The target was a conserved protein from Sulfolobaceae, possibly a single domain of it.

Target sequence: MSLIDIMWKLVNYSIPLANDDFETYLTKDGTITEEGLNLWKDAIKAIREAYSKIDKGDKQSSFKLLSQALEKLNSIKSNKPLPPDAKVRFEEVKNNVSKAIELLKS

Starting minibinder: VAKKRKLTPRRRKRHKRFLKRLAKRVKEKGNDELAEELESVDYDNLDEDKFFELVAKAFEFMSA

Backbone model:
């Protein structure tokens, strides 16, 4: 998939599915702290901004935003293992961000 | 039992919105047949298996 296709998938598919987990049960049952939810929210905001920058051809800003987003995602701590479905959706977001970063390097 | 994974109203709405956006994307890339398939889905009876089948078909096309 191309860079713009990966970013489209992130913004329209991967993030919305994972965000449902974060906003419904991961923070309410204590799996993810409020700090972790804030990191998630900051990360997805940065990803959405990166998508806008890529659409405008600004690869430097998008690389910076995606790198910052991935760092925030990797910093999210859980008090207990994520449920399997939530883990899959969260890992998909991180994997697609990593793929986008790699495409920006090339 | 494994079959109790029913879509919530919120998730069903999100699946519908996503398939409509996906149809537009697929049409922009030149596959009117797949776009029509995505737009003609009965969203009120769409189960999770059918949803992921359609999504996989569309992403396979976009990766070609």
């Amino acid at each position: 998939m191309s860079l713009i296709d990966i970013m489209w998938k992130l913004v329209n598919y991967s993030i919305p599915l994972a965000n449902d987990d974060f906003e419904t049960y991961l923070t309410k049952d204590g799996t993810i702290t409020e700090e972790g939810l804030n990191l998630w929210k900051d990360a997805i905001k940065a990803i959405r901004e990166a998508y806008s920058k890529i659409d405008k051809g600004d690869k430097q800003s998008s690389f910076k935003l995606l790198s910052q987003a991935l760092e925030k995602l990797n910093s999210i701590k859980s008090n207990k293992p994520l449920p399997p479905d939530a883990k899959v959706r969260f890992e998909e977001v991180k994997n697609n961000v990593s793929k986008a970063i790699e495409l920006l390097k090339s | 039992v494994a079959k109790k994974r029913k879509l919530t109203p919120r998730r069903r709405k999100r699946h519908k919105r996503f398939l409509k956006r996906l149809a537009k994307r697929v049409k922009e890339k030149g596959n009117d047949e797949l776009a029509e398939e995505l737009e003609s889905v009965d969203y009120d009876n769409l189960d999770e298996d059918k949803f992921f089948e359609l999504v996989a078909k569309a992403f396979e096309f976009m990766s070609a």

All structures, and all verdicts on whether a swap helped, harmed or maintained binding, were computed rather than measured.

## Candidate 1: F52L

F52L, in the binder's third helix, made the modelled interaction stronger, and this candidate became the incumbent. The starting design could not be placed reliably on the target, whereas this one could. L52 only grazed target Y13, too little to explain the gain.

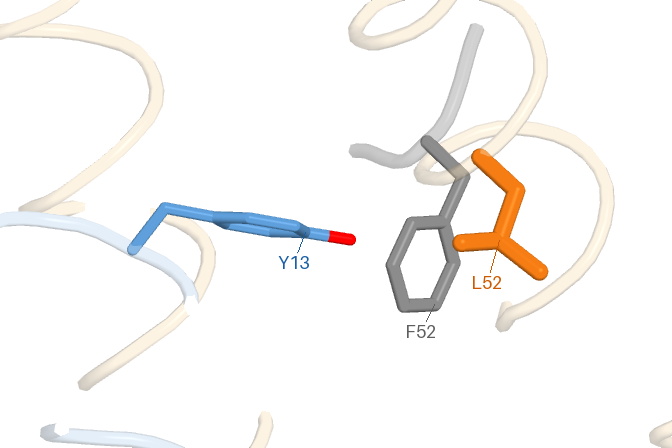
F52L beside target Y13, with the old side chain gray, the new one orange and target residues blue. In every panel, a dashed line is a polar contact in that particular model; the discussion ignores those that don't recur across predictions.

## Candidate 2: K29R

K29R, in the first helix, was predicted to be damaging and was dropped. K29 had formed a salt bridge with target D5, and with arginine the binder's placement became uncertain. Both side chains are positive, so charge alone apparently did not suffice.

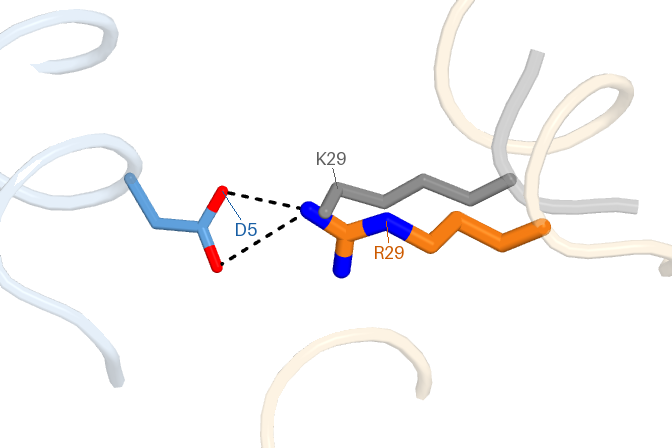
K29R next to target D5.

## Candidate 3: H15E and F18K

The first-helix swaps H15E and F18K brought a predicted loss and were discarded. H15 had only brushed target L17, but F18 had nestled against target W8, N12 and Y13. No dependable pose emerged. A charge probably suited that largely aromatic patch poorly, although neither swap was tested alone.

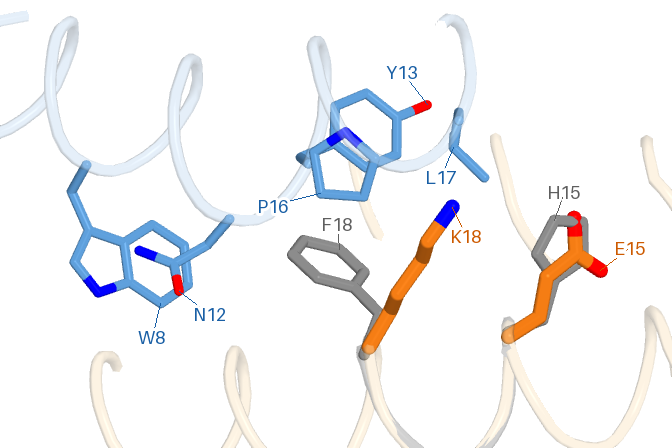
F18K and H15E laid onto the earlier pose, with target W8, N12, Y13, P16 and L17.

## Candidate 4: R21A

With R21A in the first helix, the modelled interaction got weaker, and the incumbent stayed. R21 had rested on target W8 and hydrogen-bonded to target N12. Alanine lacks both the reach and the polar tip, which may explain why the pose became uncertain.

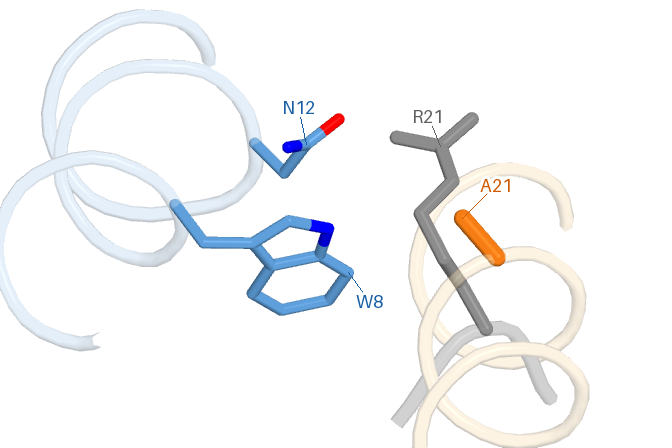
R21A near target W8 and N12.

## Candidate 5: K4S and D47T

The loop swaps K4S and D47T were predicted to be tolerated but were not carried forward. Neither position touched the target consistently before or after, so the two charges seemed to matter little to the interface.

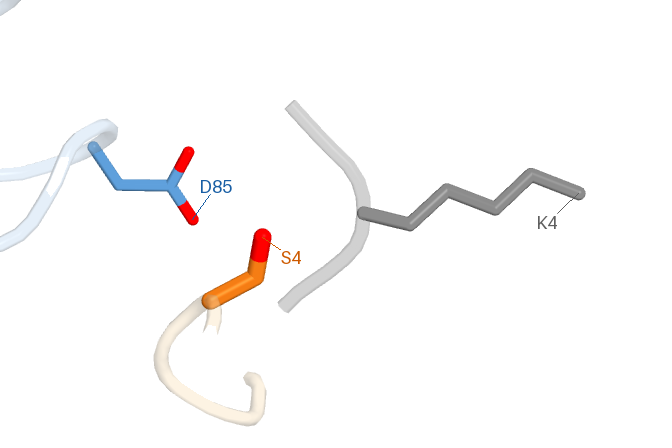
K4S with target D85, the old binder laid onto the new pose.

## Candidate 6: R11K and V55S

R11K in the first helix and V55S in the third were together predicted to stabilize the complex, and both were kept. R11 had formed salt bridges with target D20 and D21 but sat near the positive target R89. K11 lay against D20 and kept that bridge, possibly with less repulsion. Serine, like valine, met target Y13. Elsewhere, binder R14 lost its packing with target L17, and binder F59 with target M1. Neither swap could be credited separately.

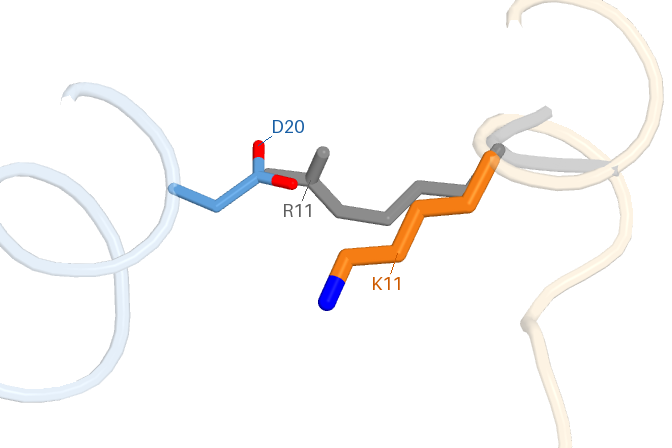
R11K with target D20, the old binder laid onto the new pose.

## Candidate 7: S63A

The predicted effect of S63A, at the end of the third helix, was neutral, so serine stayed. Both residues merely skimmed target M1, suggesting that the hydroxyl added little.

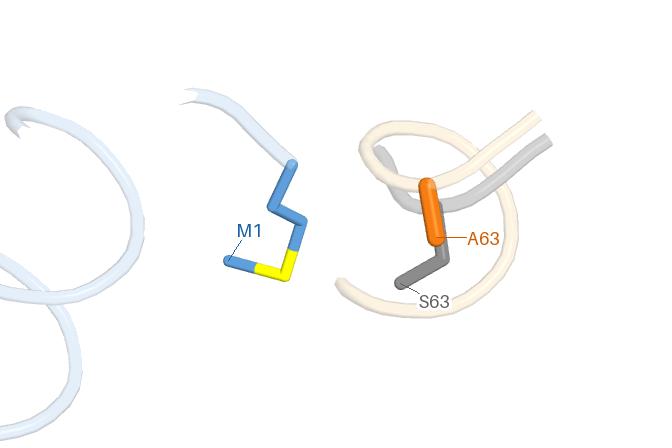
S63A beside target M1.

## Candidate 8: R21A and E53S

Pairing R21A with the third-helix swap E53S produced a predicted gain and a new incumbent. R21's hydrogen bond to target N12 gave way to a faint contact between A21 and target W8, while position 53 had no lasting partner either way. These contacts did not explain the result. Since R21A alone had been unfavorable, either E53S or the swaps adopted in between may have changed the balance.

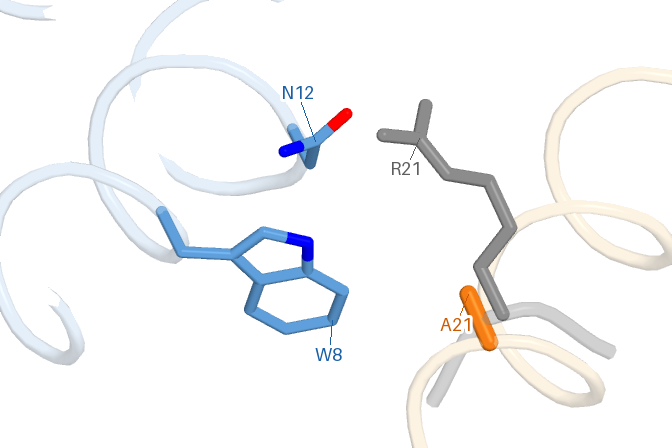
R21A with target W8 and N12.

## Candidate 9: K3G and E28A

K3G in the opening loop and E28A in the first helix were jointly predicted to be advantageous, and both were retained. Neither position engaged the target steadily, before or after. An effect on the binder's own conformation was possible, since alanine favors helices and glycine loosens loops, but the contacts offered no explanation.

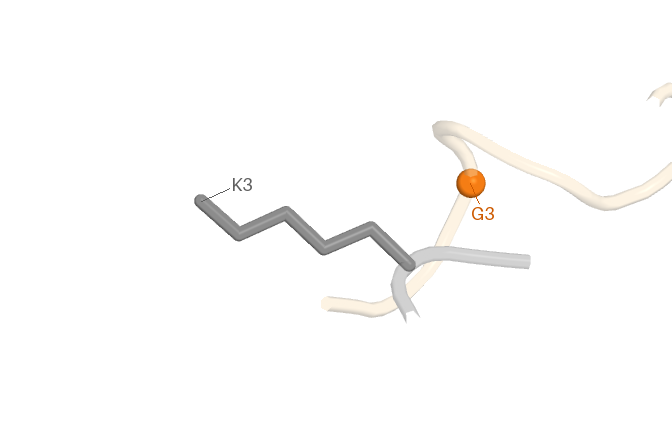
K3G, the old binder laid onto the new pose, with no target residue close enough to draw.

## Candidate 10: M62G

M62G, in the third helix, caused a large predicted loss and was rejected. M62 had leaned against target D5, and without it the binder had no clear placement. Glycine removes the side chain and tends to weaken helices, and either effect could have contributed.

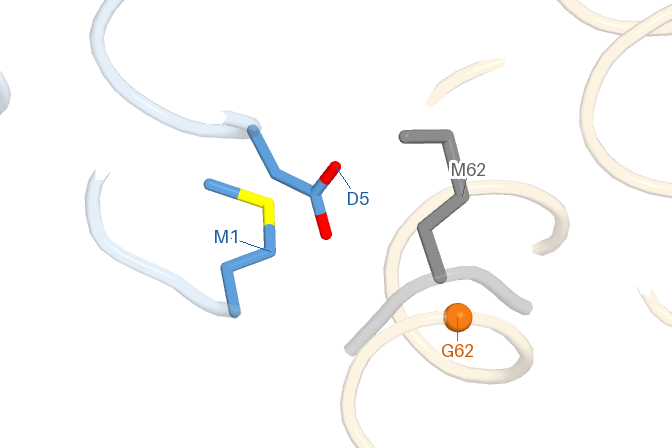
M62G near target M1 and D5.

## Candidate 11: R25Y, K29N and F59Q

Combining R25Y, K29N and F59Q made the modelled interaction much weaker, and none was kept. In the first helix, R25 and K29 had both formed salt bridges with target D5, and R25 had also lain against target W8. In the third, F59 had contacted target W8, K9 and Y13. The pose became unreliable, plausibly because charge pairing and aromatic packing were removed together.

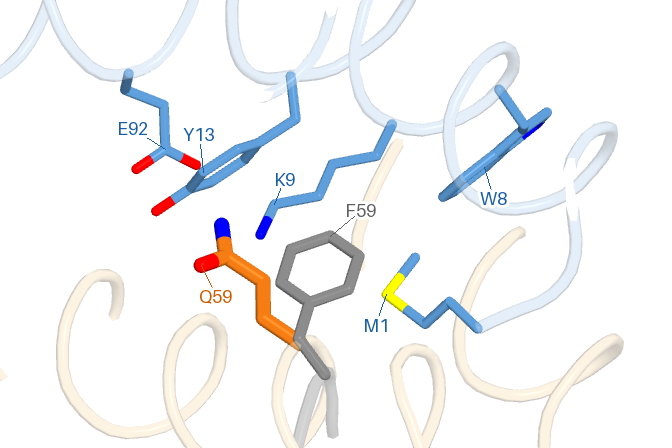
F59Q laid onto the earlier pose, with target M1, W8, K9, Y13 and E92.

## Candidate 12: R25N, E48D and M62Y

For R25N, E48D and M62Y, the predicted effect was strongly negative, leaving the incumbent in place. E48, in the third helix, had only grazed target L17. Likelier causes were losing R25's hold on target D5 and W8, or putting a rigid ring where M62 had met D5. With no trustworthy pose, these remained guesses.

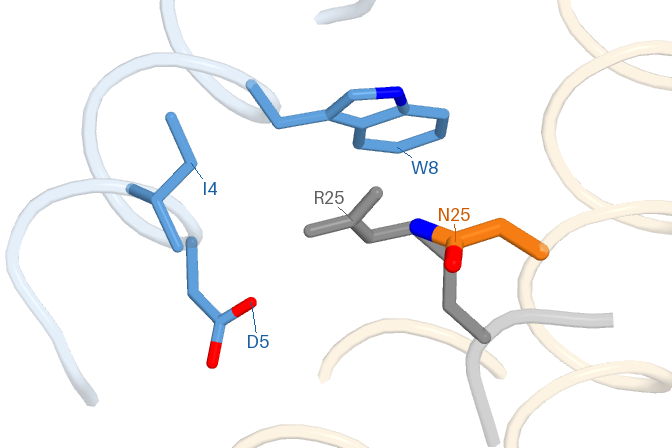
R25N with target I4, D5 and W8.

## Candidate 13: M62L and S63A

M62L with S63A was predicted to destabilize the complex greatly, and the pair was set aside. L62 lacked methionine's contact with target D5 and only brushed target M1. Binder A63 settled against M1 and binder A21 against target W8, but binder R10 lost its salt bridge to target D20. Because S63A had been tolerated earlier, the branched leucine was the likelier cause.

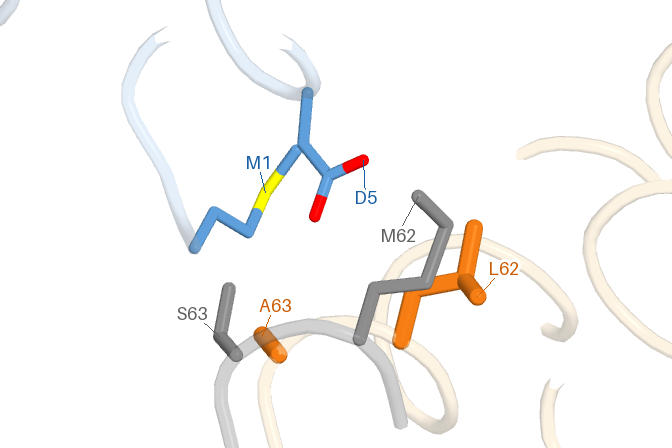
M62L and S63A beside target M1 and D5.

## Candidate 14: K4R, E37I and L52F

K4R, E37I and the reversal L52F led to a large predicted loss and were not adopted. Positions 4, in a loop, and 37, in the second helix, had no regular target partner in either design. F52 pressed against target Y13 and L17, which leucine had only skimmed, while binder F59 lost contact with target W8. The larger ring may have disturbed nearby packing, consistent with the first candidate.

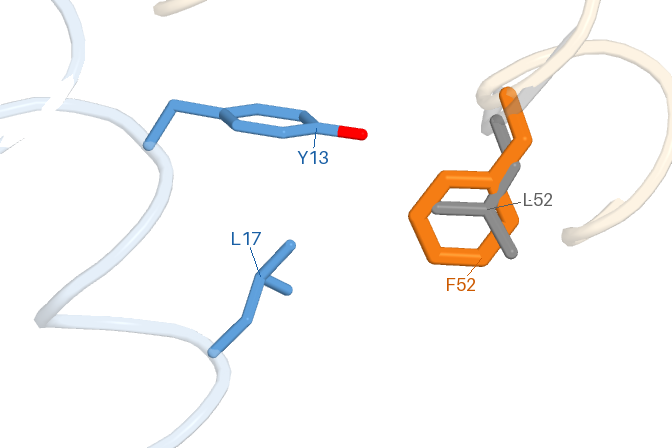
L52F with target Y13 and L17.

## Candidate 15: F59G

On its own, F59G was predicted to be highly damaging, so F59 stayed. The swap deleted the ring that had spanned target W8, K9 and Y13, and no convincing pose remained. Lost packing was the likely reason, perhaps compounded by a more flexible third helix.

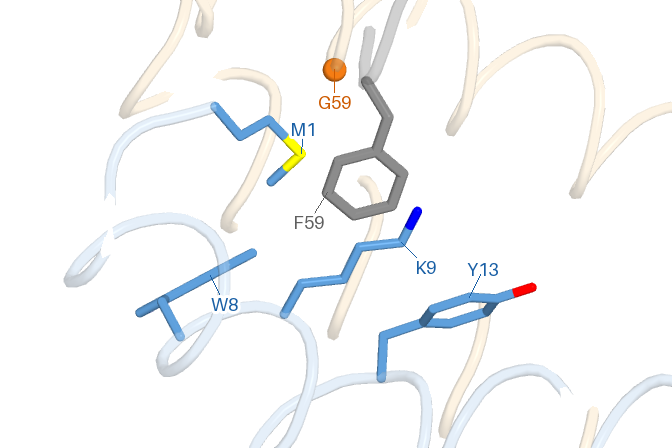
F59G with target M1, W8, K9 and Y13.

## Candidate 16: F59L and M62R

Under F59L and M62R, the modelled interaction became far weaker, and both were dropped. The binder could no longer be positioned with confidence. Leucine may have covered target W8, K9 and Y13 less well than phenylalanine. Arginine could in principle have paired with target D5, methionine's former partner, but its separate effect was unknown.

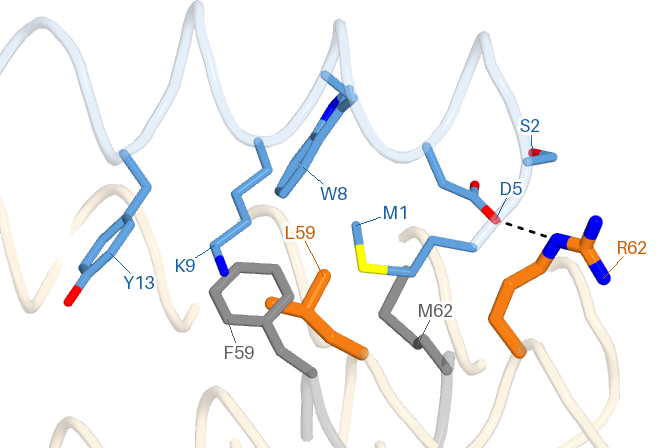
F59L and M62R with target M1, S2, D5, W8, K9 and Y13.

## Candidate 17: A2P, R14F and A64Q

The predicted effect of A2P, R14F and A64Q was positive, making this candidate the incumbent. R14, in the first helix, had contacted target P16 and formed a salt bridge with target D20. F14 gave up the bridge and covered target P16 and L17, while binder K11 stopped packing against D20. The loop positions 2 and 64 had no steady partners before or after. A ring on that nonpolar patch was a plausible explanation, though R14F was never isolated.

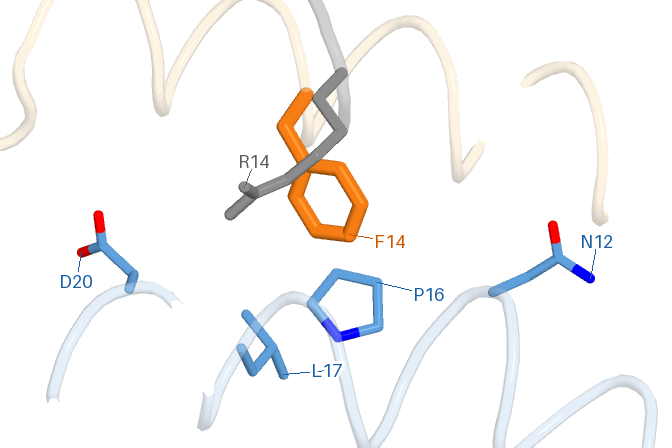
R14F with target N12, P16, L17 and D20.

## Candidate 18: R25M and S63F

R25M and S63F were predicted to destabilize the complex severely and were discarded. M25 still lay against target W8, and F63 reached target M1, D5 and W8. However, D5 lost its salt bridges to binder R25 and K29 and its packing with binder M62, and binder K11 came near the like-charged target R89. The added nonpolar contact apparently could not compensate.

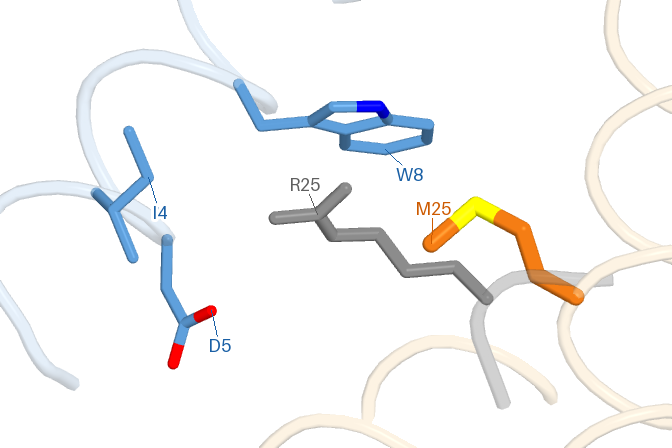
R25M with target I4, D5 and W8.

## What the predictions favored

The best design was candidate 17, which carried A2P, K3G, R11K, R14F, R21A, E28A, F52L, E53S, V55S and A64Q. Its modelled interaction was far stronger than the starting design's, and its interface was predicted with confidence.

Final sequence: VPGKRKLTPRKRKFHKRFLKALAKRVKAKGNDELAEELESVDYDNLDEDKFLSLSAKAFEFMSQ

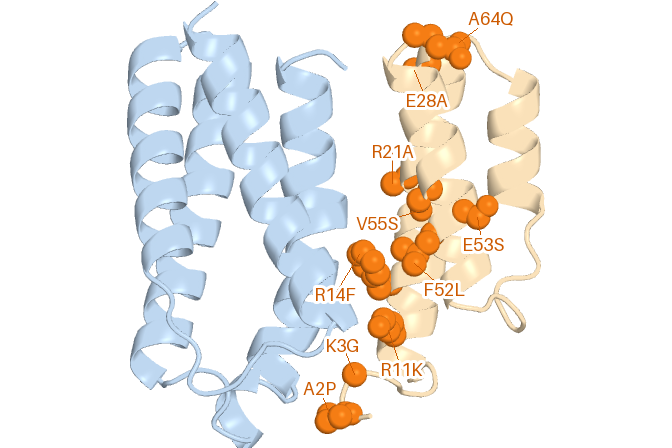
The final complex, with the target pale blue, the binder pale orange and side chains that differ from the start as orange spheres.

The predictions favored a largely nonpolar face, built from the first and third helices, around target W8 and Y13. Binder F18 met W8, N12 and Y13, binder L22 met W8, and binder F59 met K9 and Y13. Binder F51 and S55 also lined Y13. Farther along, binder F14 covered target P16 and L17, and binder R5 rested on target Y25. Binder R5, L22 and F51 were never varied, so their preferences remained untested.

Around target D5, the predictions favored arginine at binder position 25, lysine at 29 and methionine at 62. Elsewhere on the binder they preferred phenylalanine at 59 and probably at 14 and 18, with leucine rather than phenylalanine at 52. They argued against putting charge at 18, shrinking F59 or trading the D5 salt bridges for nonpolar bulk. Even a conservative swap beside D5, such as K29R, could bring a predicted loss.